How does a helical minibinder grip a surface made mostly of loops? This site on a Streptomyces cupin mixes prolines and aliphatic side chains with charged groups and exposed backbone, so a partner has to cover the greasy parts without stranding polar atoms away from water.

Target sequence: MNIINPSEDRTIKTASAVMYGLAAPSQGSEQVATWKVSVIDGGESPVHVIDKDQIWMPIAGSFEFTVDGETEQISAGQALVVPAGSVRQFRSTGQPLEALVAMQAGALVSIPGTEGANPIPWAV

Starting binder, 84 residues: MTKKEILKEQLKTAKKLLKEYKGTEHAEGIEKAVSSAEKAVKKFDSMSDGQLKIVFAKLPFIQFGVDAKDPLAIKLNELMNELN

Structure prediction before any mutation:
Amino acid sequence: MNIINPSEDRTIKTASAVMYGLAAPSQGSEQVATWKVSVIDGGESPVHVIDKDQIWMPIAGSFEFTVDGETEQISAGQALVVPAGSVRQFRSTGQPLEALVAMQAGALVSIPGTEGANPIPWAV
Amino acid sequence: MTKKEILKEQLKTAKKLLKEYKGTEHAEGIEKAVSSAEKAVKKFDSMSDGQLKIVFAKLPFIQFGVDAKDPLAIKLNELMNELN
């Protein structure tokens, strides 16, 4: 049994959000990675691709998710499946927003039109 | 190359990239990743594989808004691939 405490070394501020790593392979969850995300007001992620399924579960506020050209708003109490390989982007709807995210471990992120894929630092 | 040698080369490359982005909105995130890697080089023999994995994952800076086509960013990705 592992109780995982918050850690600065697993907290990454991006251009659009703060990512708080929870349980992932580095904390002994070899098959599943989880984190909390706080999206900055007005924040917008890059357009990107991830090679594993993600489940986004807002716990406060709402935000927009564009997946393969289709945009939906999700809010607290809902869950969104973002399929592996989809081209996605999320953005703030102008309110504070927090969500829990679960994803298969070992996922890589890439940017359409560029070479290379990278691990997700808050989920390794 | 050993993991430590790879980390040192990534750090060297990341410092050059930081100079390109100094004074921009991207600089703070890059500086924090560079600082984390500097500490990891210093403490390498006392760090766990899990701690090192986090440090290595921070150095490909695409999520910080760095141009993925920058030759220095490409080099960081190539060095990451050597760890895998």

Every structure and change in binding below came from computation, not experiment. The starting design leaned mainly on helix 3, with Ile54 and Ala57 against a target patch that included Pro121 and Val124. Each variant was compared with the best design up to that point, called the parent sequence.

## G50T+A68H

G50T+A68H was predicted to bind about as well as the start. In helix 3, Thr50 traded glycine's backbone hydrogen bond to target Ser26 for packing, while loop residue His68 reached target Ile111 and Thr114. The binder shifted, gaining contacts elsewhere but pulling Ala57 off target Val124. Gains and losses may have cancelled, and neither mutation was kept.

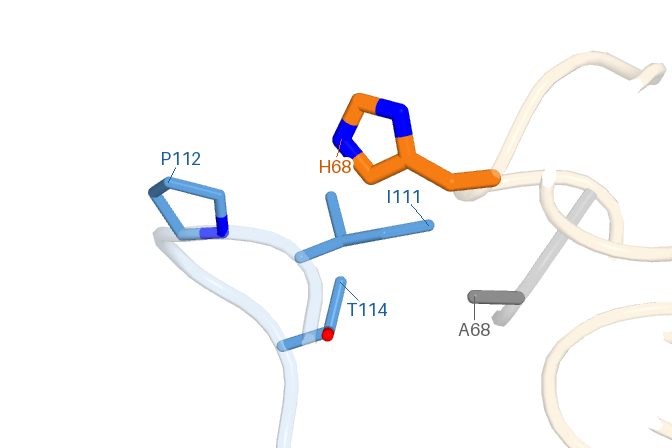
A68H is shown near target Ile111 and Thr114, with the old side chain gray, the new one orange and target residues blue. Dashes in these pictures mark polar contacts in a single prediction; the text goes by what most predictions agree on, which may be fewer bonds.

## G50D+K53E

G50D+K53E was inferior by the score and was dropped. Gly50 had hydrogen-bonded to target Ser26 and Lys53 had lain against target Val124, but the variant could not be placed reliably. Carboxylates are costly to strip of water, which may have made this end of helix 3 a poor place for them.

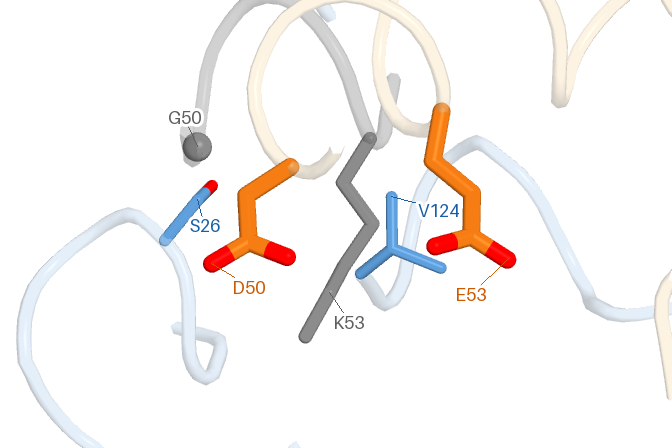
G50D and K53E appear with target Ser26 and Val124.

## K53F+N77L

With K53F+N77L, the design was predicted to bind worse, so the parent sequence stood. The mutations replaced the lysine on target Val124 and a helix 4 asparagine that grazed target Glu115 and Asn118. Leucine cannot hydrogen-bond through its side chain to that polar loop, but without a trustworthy model of the complex, the cause remained open.

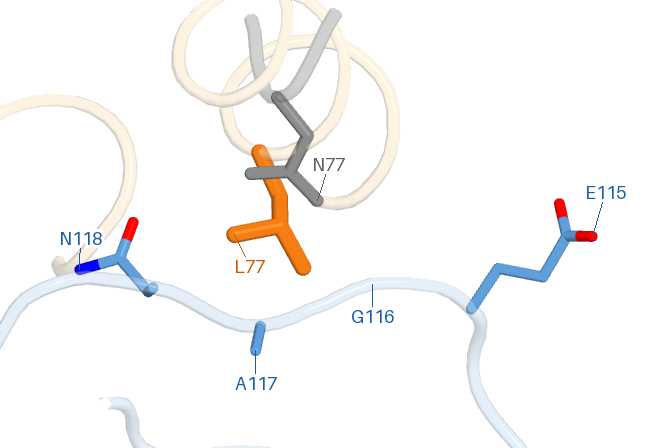
N77L is shown with the target loop from Glu115 to Asn118.

## P60E+I62Y

P60E+I62Y came out about level by the score and was not kept. In helix 3, Pro60 had rested on target Asn118 and Ile62 on target Ile111. After the binder shifted, Glu60 met target Pro119, while Tyr62 only brushed target Ile12 and Lys13. New packing by binder Phe61 and Phe64 may have offset the losses, which included Met80 leaving target Pro119.

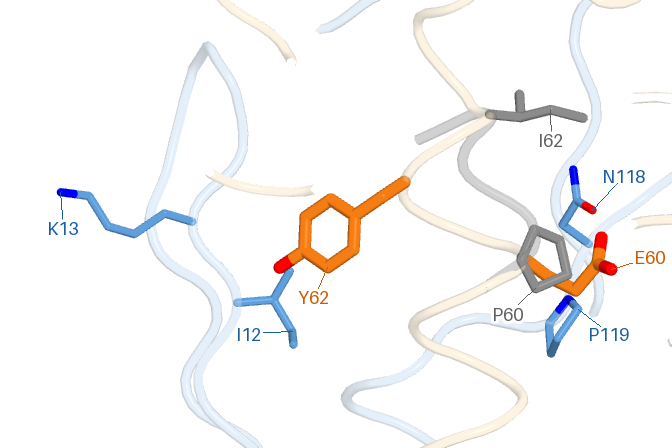
P60E and I62Y appear near target Ile12, Lys13, Asn118 and Pro119, with the old binder laid onto the new pose.

## F64V+M80Y

F64V+M80Y was predicted to bind far better and became the parent sequence. In helix 3, Phe64 had hardly reached target Ile12 and Lys13, whereas the smaller Val64 settled against target Val109. In helix 4, Tyr80 kept methionine's contact with target Pro119, and aromatic rings generally pack well on proline.

The binder also moved, bringing Glu28 into a salt bridge with target Lys13, Glu25 onto target Ala15 and Lys58 onto target Pro121. That reseating plausibly contributed, although neither mutation could be credited alone.

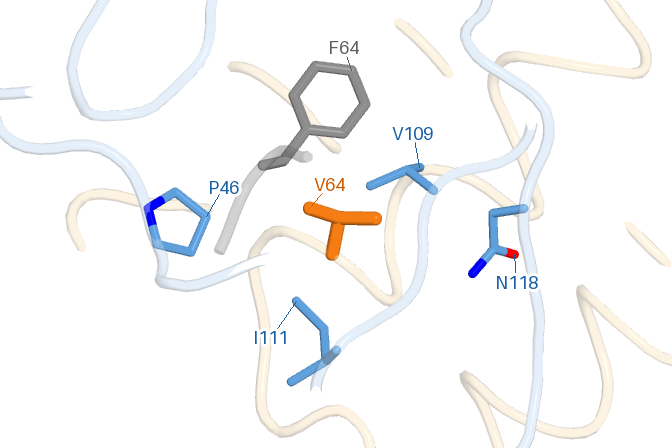
F64V is shown near target Val109 and Ile111, with the old binder laid onto the new pose.

## G65I+N77R

G65I+N77R was superior by the score, and both mutations were carried forward. Gly65 in helix 3 had made no lasting contact, while isoleucine reached target Thr14. Arg77 exchanged asparagine's hydrogen bonds to target Ala117 and Asn118 for one to the target Glu115 backbone, which binder Gln63 released. Binder Phe61 also gained target Ile12, so broader packing was a plausible explanation.

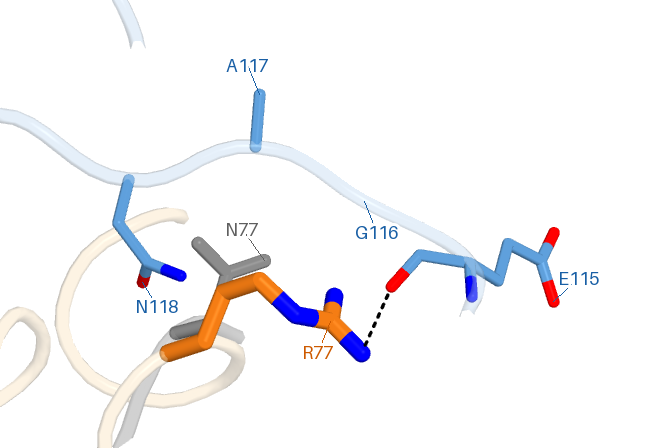
N77R appears beside target Glu115, Gly116, Ala117 and Asn118.

## I54T+Y80T

The I54T+Y80T variant was predicted to bind worse and was discarded. Ile54 had nestled among target Arg10, Ser26 and Val124, but Thr54 only skimmed that region, and Thr80 lost tyrosine's hold on target Pro119. The binder's Glu28 salt bridge disappeared too. Threonine probably offered too little nonpolar surface at one or both positions.

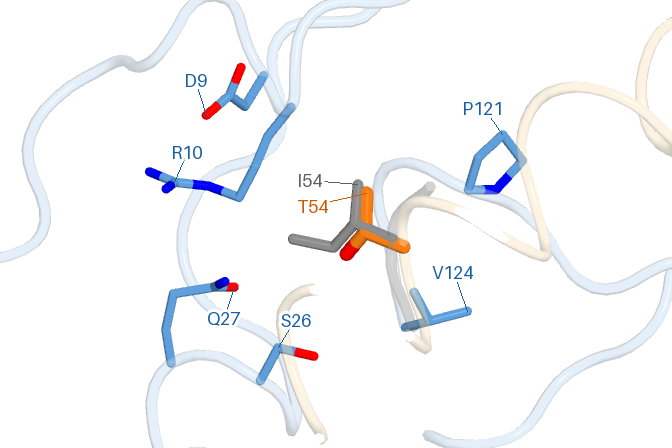
I54T is shown among target Arg10, Ser26, Pro121 and Val124.

## V64I+R77Q

V64I+R77Q left predicted binding essentially unchanged, and the parent sequence stayed. Ile64 retained target Val109 and added target Ile111. Gln77 gave up arginine's hydrogen bond to the target Glu115 backbone, bonding instead to the Ala117 backbone and Asn118. This target loop seemed to accept different polar partners without needing a positive charge.

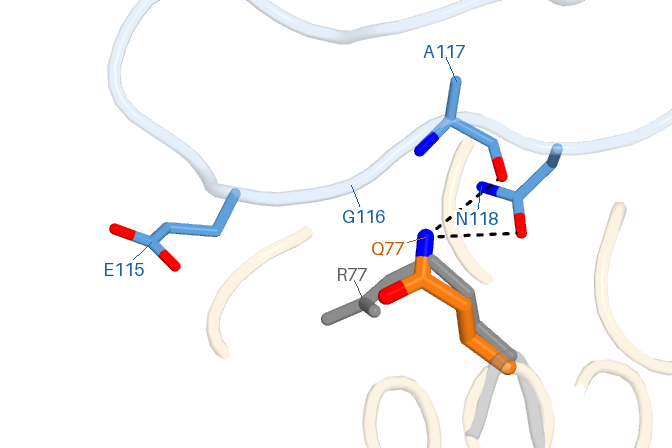
R77Q appears alongside target residues Glu115 through Asn118.

## E28G+F61V

E28G+F61V was far inferior by the score and was rejected. Glycine erased the salt bridge from helix 2 to target Lys13, and binder Lys32 lost that residue as well. Phe61 had spanned target Ile12, Val109, Pro121 and Trp122, of which valine reached only Pro121. Both the broken charge pair and the underfilled hydrophobic patch could have hurt, and glycine may also have loosened the helix.

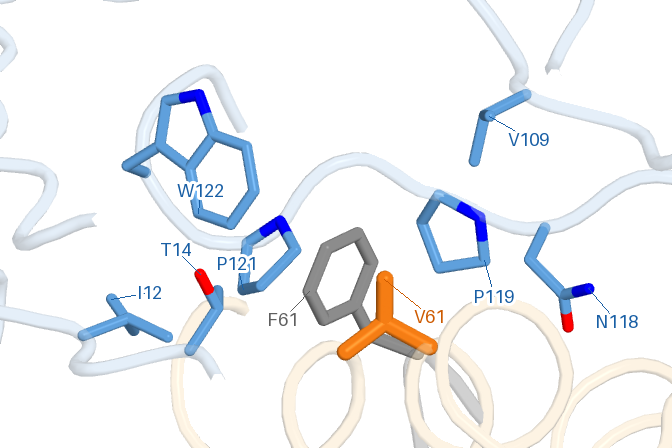
F61V is shown with target Ile12, Val109, Pro121 and Trp122.

## K32M+R77H

K32M+R77H was predicted to bind better and took over as the parent sequence. In helix 2, Met32 lay against target Lys13 just as lysine had, presumably without the like-charge repulsion. His77 replaced arginine's bond to the target Glu115 backbone with one to target Asn118, while resting on Gly116 and Ala117 of that loop. Binder Gln63 regained the Glu115 backbone, and binder Pro60 met Asn118. Either mutation could have driven the gain.

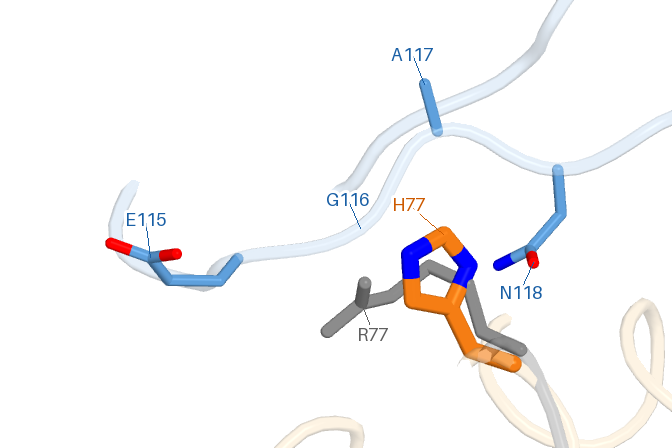
R77H appears next to target Glu115, Gly116, Ala117 and Asn118.

## K58W+Y80W

By the score, K58W+Y80W roughly tied with the parent sequence, which was retained. In helix 3, Trp58 lost lysine's hydrogen bond to the target Asp9 backbone but kept target Pro121 and picked up target Ile12, which binder Phe61 relinquished. Trp80 covered target Pro119 as tyrosine had. The larger rings seemed mostly to redistribute packing.

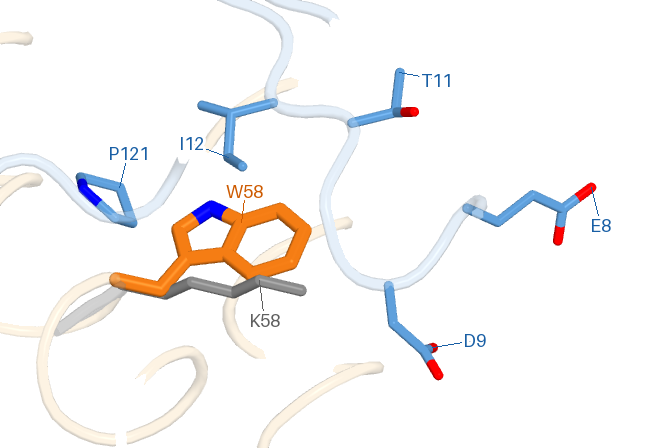
K58W is shown near target Asp9, Ile12 and Pro121.

## I54H+H77T

I54H+H77T was predicted to bind worse and was set aside. His54 preserved isoleucine's packing partners and added hydrogen bonds to target Gln27 and the target Pro121 backbone. Thr77 still bonded to target Asn118 but no longer covered target Gly116 and Ala117, and binder Pro60 and Gln63 lost contacts with that loop. The new hydrogen bonds perhaps failed to repay the lost packing or the cost of burying a polar ring.

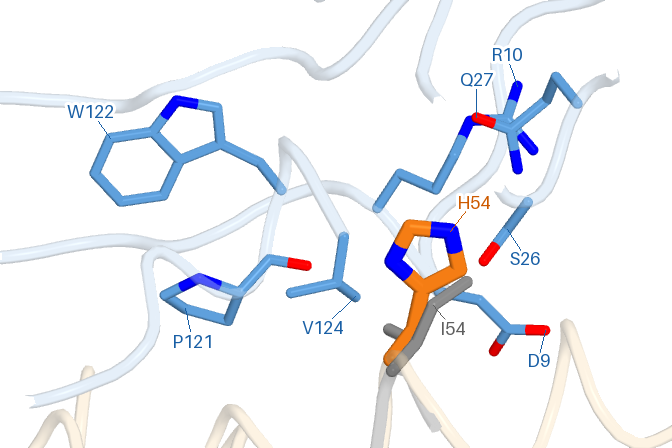
I54H appears among target Arg10, Ser26, Gln27, Pro121 and Val124.

## E25D+K53R

E25D+K53R made no real difference to predicted binding and was not adopted. Asp25, in a binder loop, touched target Ala15 as glutamate had, and Arg53 took lysine's place on target Val124. Both swaps conserved charge and contacts, consistent with the flat result.

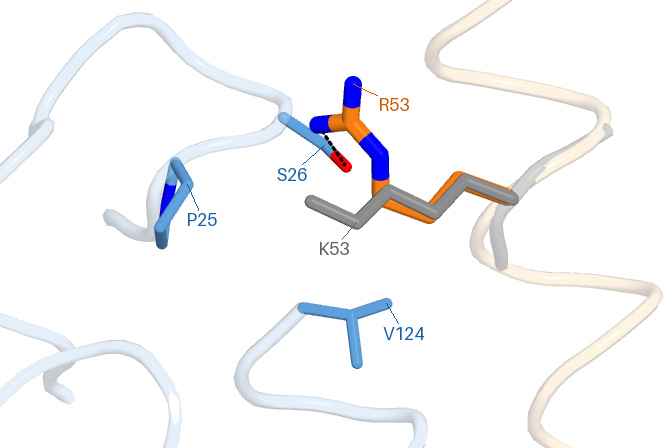
K53R is shown with target Pro25, Ser26 and Val124.

## G50Q+A57F

G50Q+A57F proved inferior by the score, leaving the parent sequence in place. Gln50 pressed on target Ser26, which glycine had only grazed, and Phe57 met the same target residues as alanine: Pro119, Pro121 and Val124. However, binder Ile54, Pro60 and Gln63 all lost contacts. The extra bulk may have propped helix 3 away from the surface.

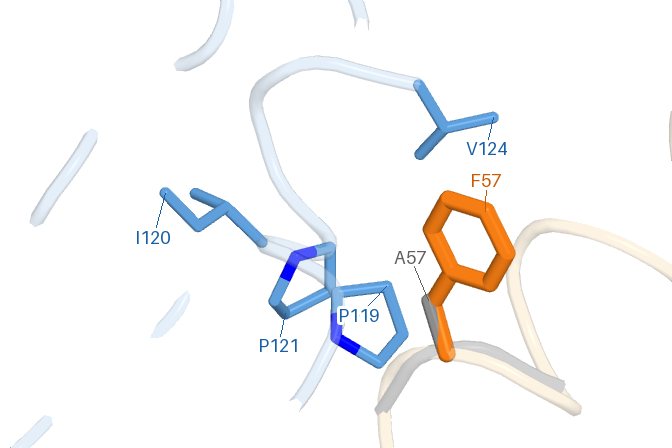
A57F appears against target Pro119, Pro121 and Val124.

## I54E+K58Y

I54E+K58Y was predicted to bind far worse and was dropped. No dependable arrangement emerged to show what became of Ile54's packing or Lys58's bond to target Asp9. Since position 58 had tolerated an aromatic ring in another variant, suspicion fell mainly on placing a charge at position 54, beside target Val124.

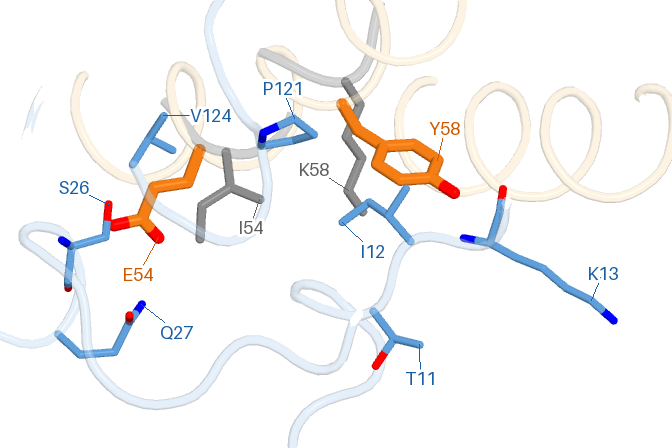
I54E and K58Y are shown near target Ile12, Ser26, Pro121 and Val124, with the variant laid onto the earlier design's pose.

## E28K+Y80M

E28K+Y80M was inferior by the score and was not kept. Lys28 still touched target Lys13, but like charges replaced the salt bridge. Met80 stayed on target Pro119 without tyrosine's ring, and binder Lys58 and Pro60 lost packing. Repulsion, a poorer fit on the proline, or both could explain the decline.

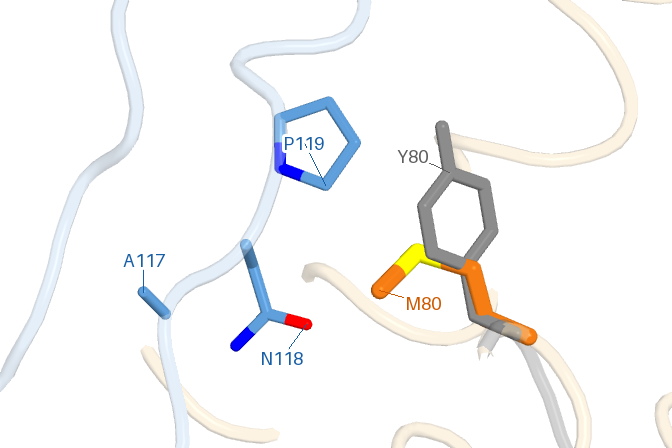
Y80M appears with target Ala117, Asn118 and Pro119.

## The resulting design

The best design combined F64V+M80Y, G65I and K32M+R77H. It was predicted to bind far better than the start, with a confidently modelled interface.

Final sequence: MTKKEILKEQLKTAKKLLKEYKGTEHAEGIEMAVSSAEKAVKKFDSMSDGQLKIVFAKLPFIQVIVDAKDPLAIKLHELYNELN

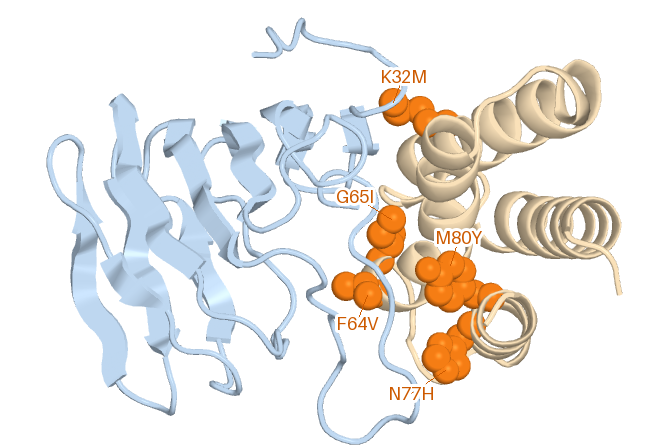
The whole final complex is shown with the target pale blue, the binder pale orange and side chains that differ from the start as orange spheres.

Because mutations came in pairs, preferences at single positions remain inferences. The predictions favored a closely fitted nonpolar face on binder helix 3: isoleucine at 54, a small residue at 57, phenylalanine at 61, and aliphatic side chains at 64 and 65 for target Val109 and Thr14. Around that face, they favored an acid at 28 and an uncharged residue at 32 beside target Lys13, an aromatic ring at 80 on target Pro119, and a residue such as histidine at 77 that both packs and hydrogen-bonds along the target's Asn118 loop.

The predictions argued against polar or charged replacements at binder position 54, extra bulk at 57, shrinking 61, and removing the negative charge at 28 or the positive one at 53. Added contacts tended to bring no predicted benefit when they merely displaced existing ones.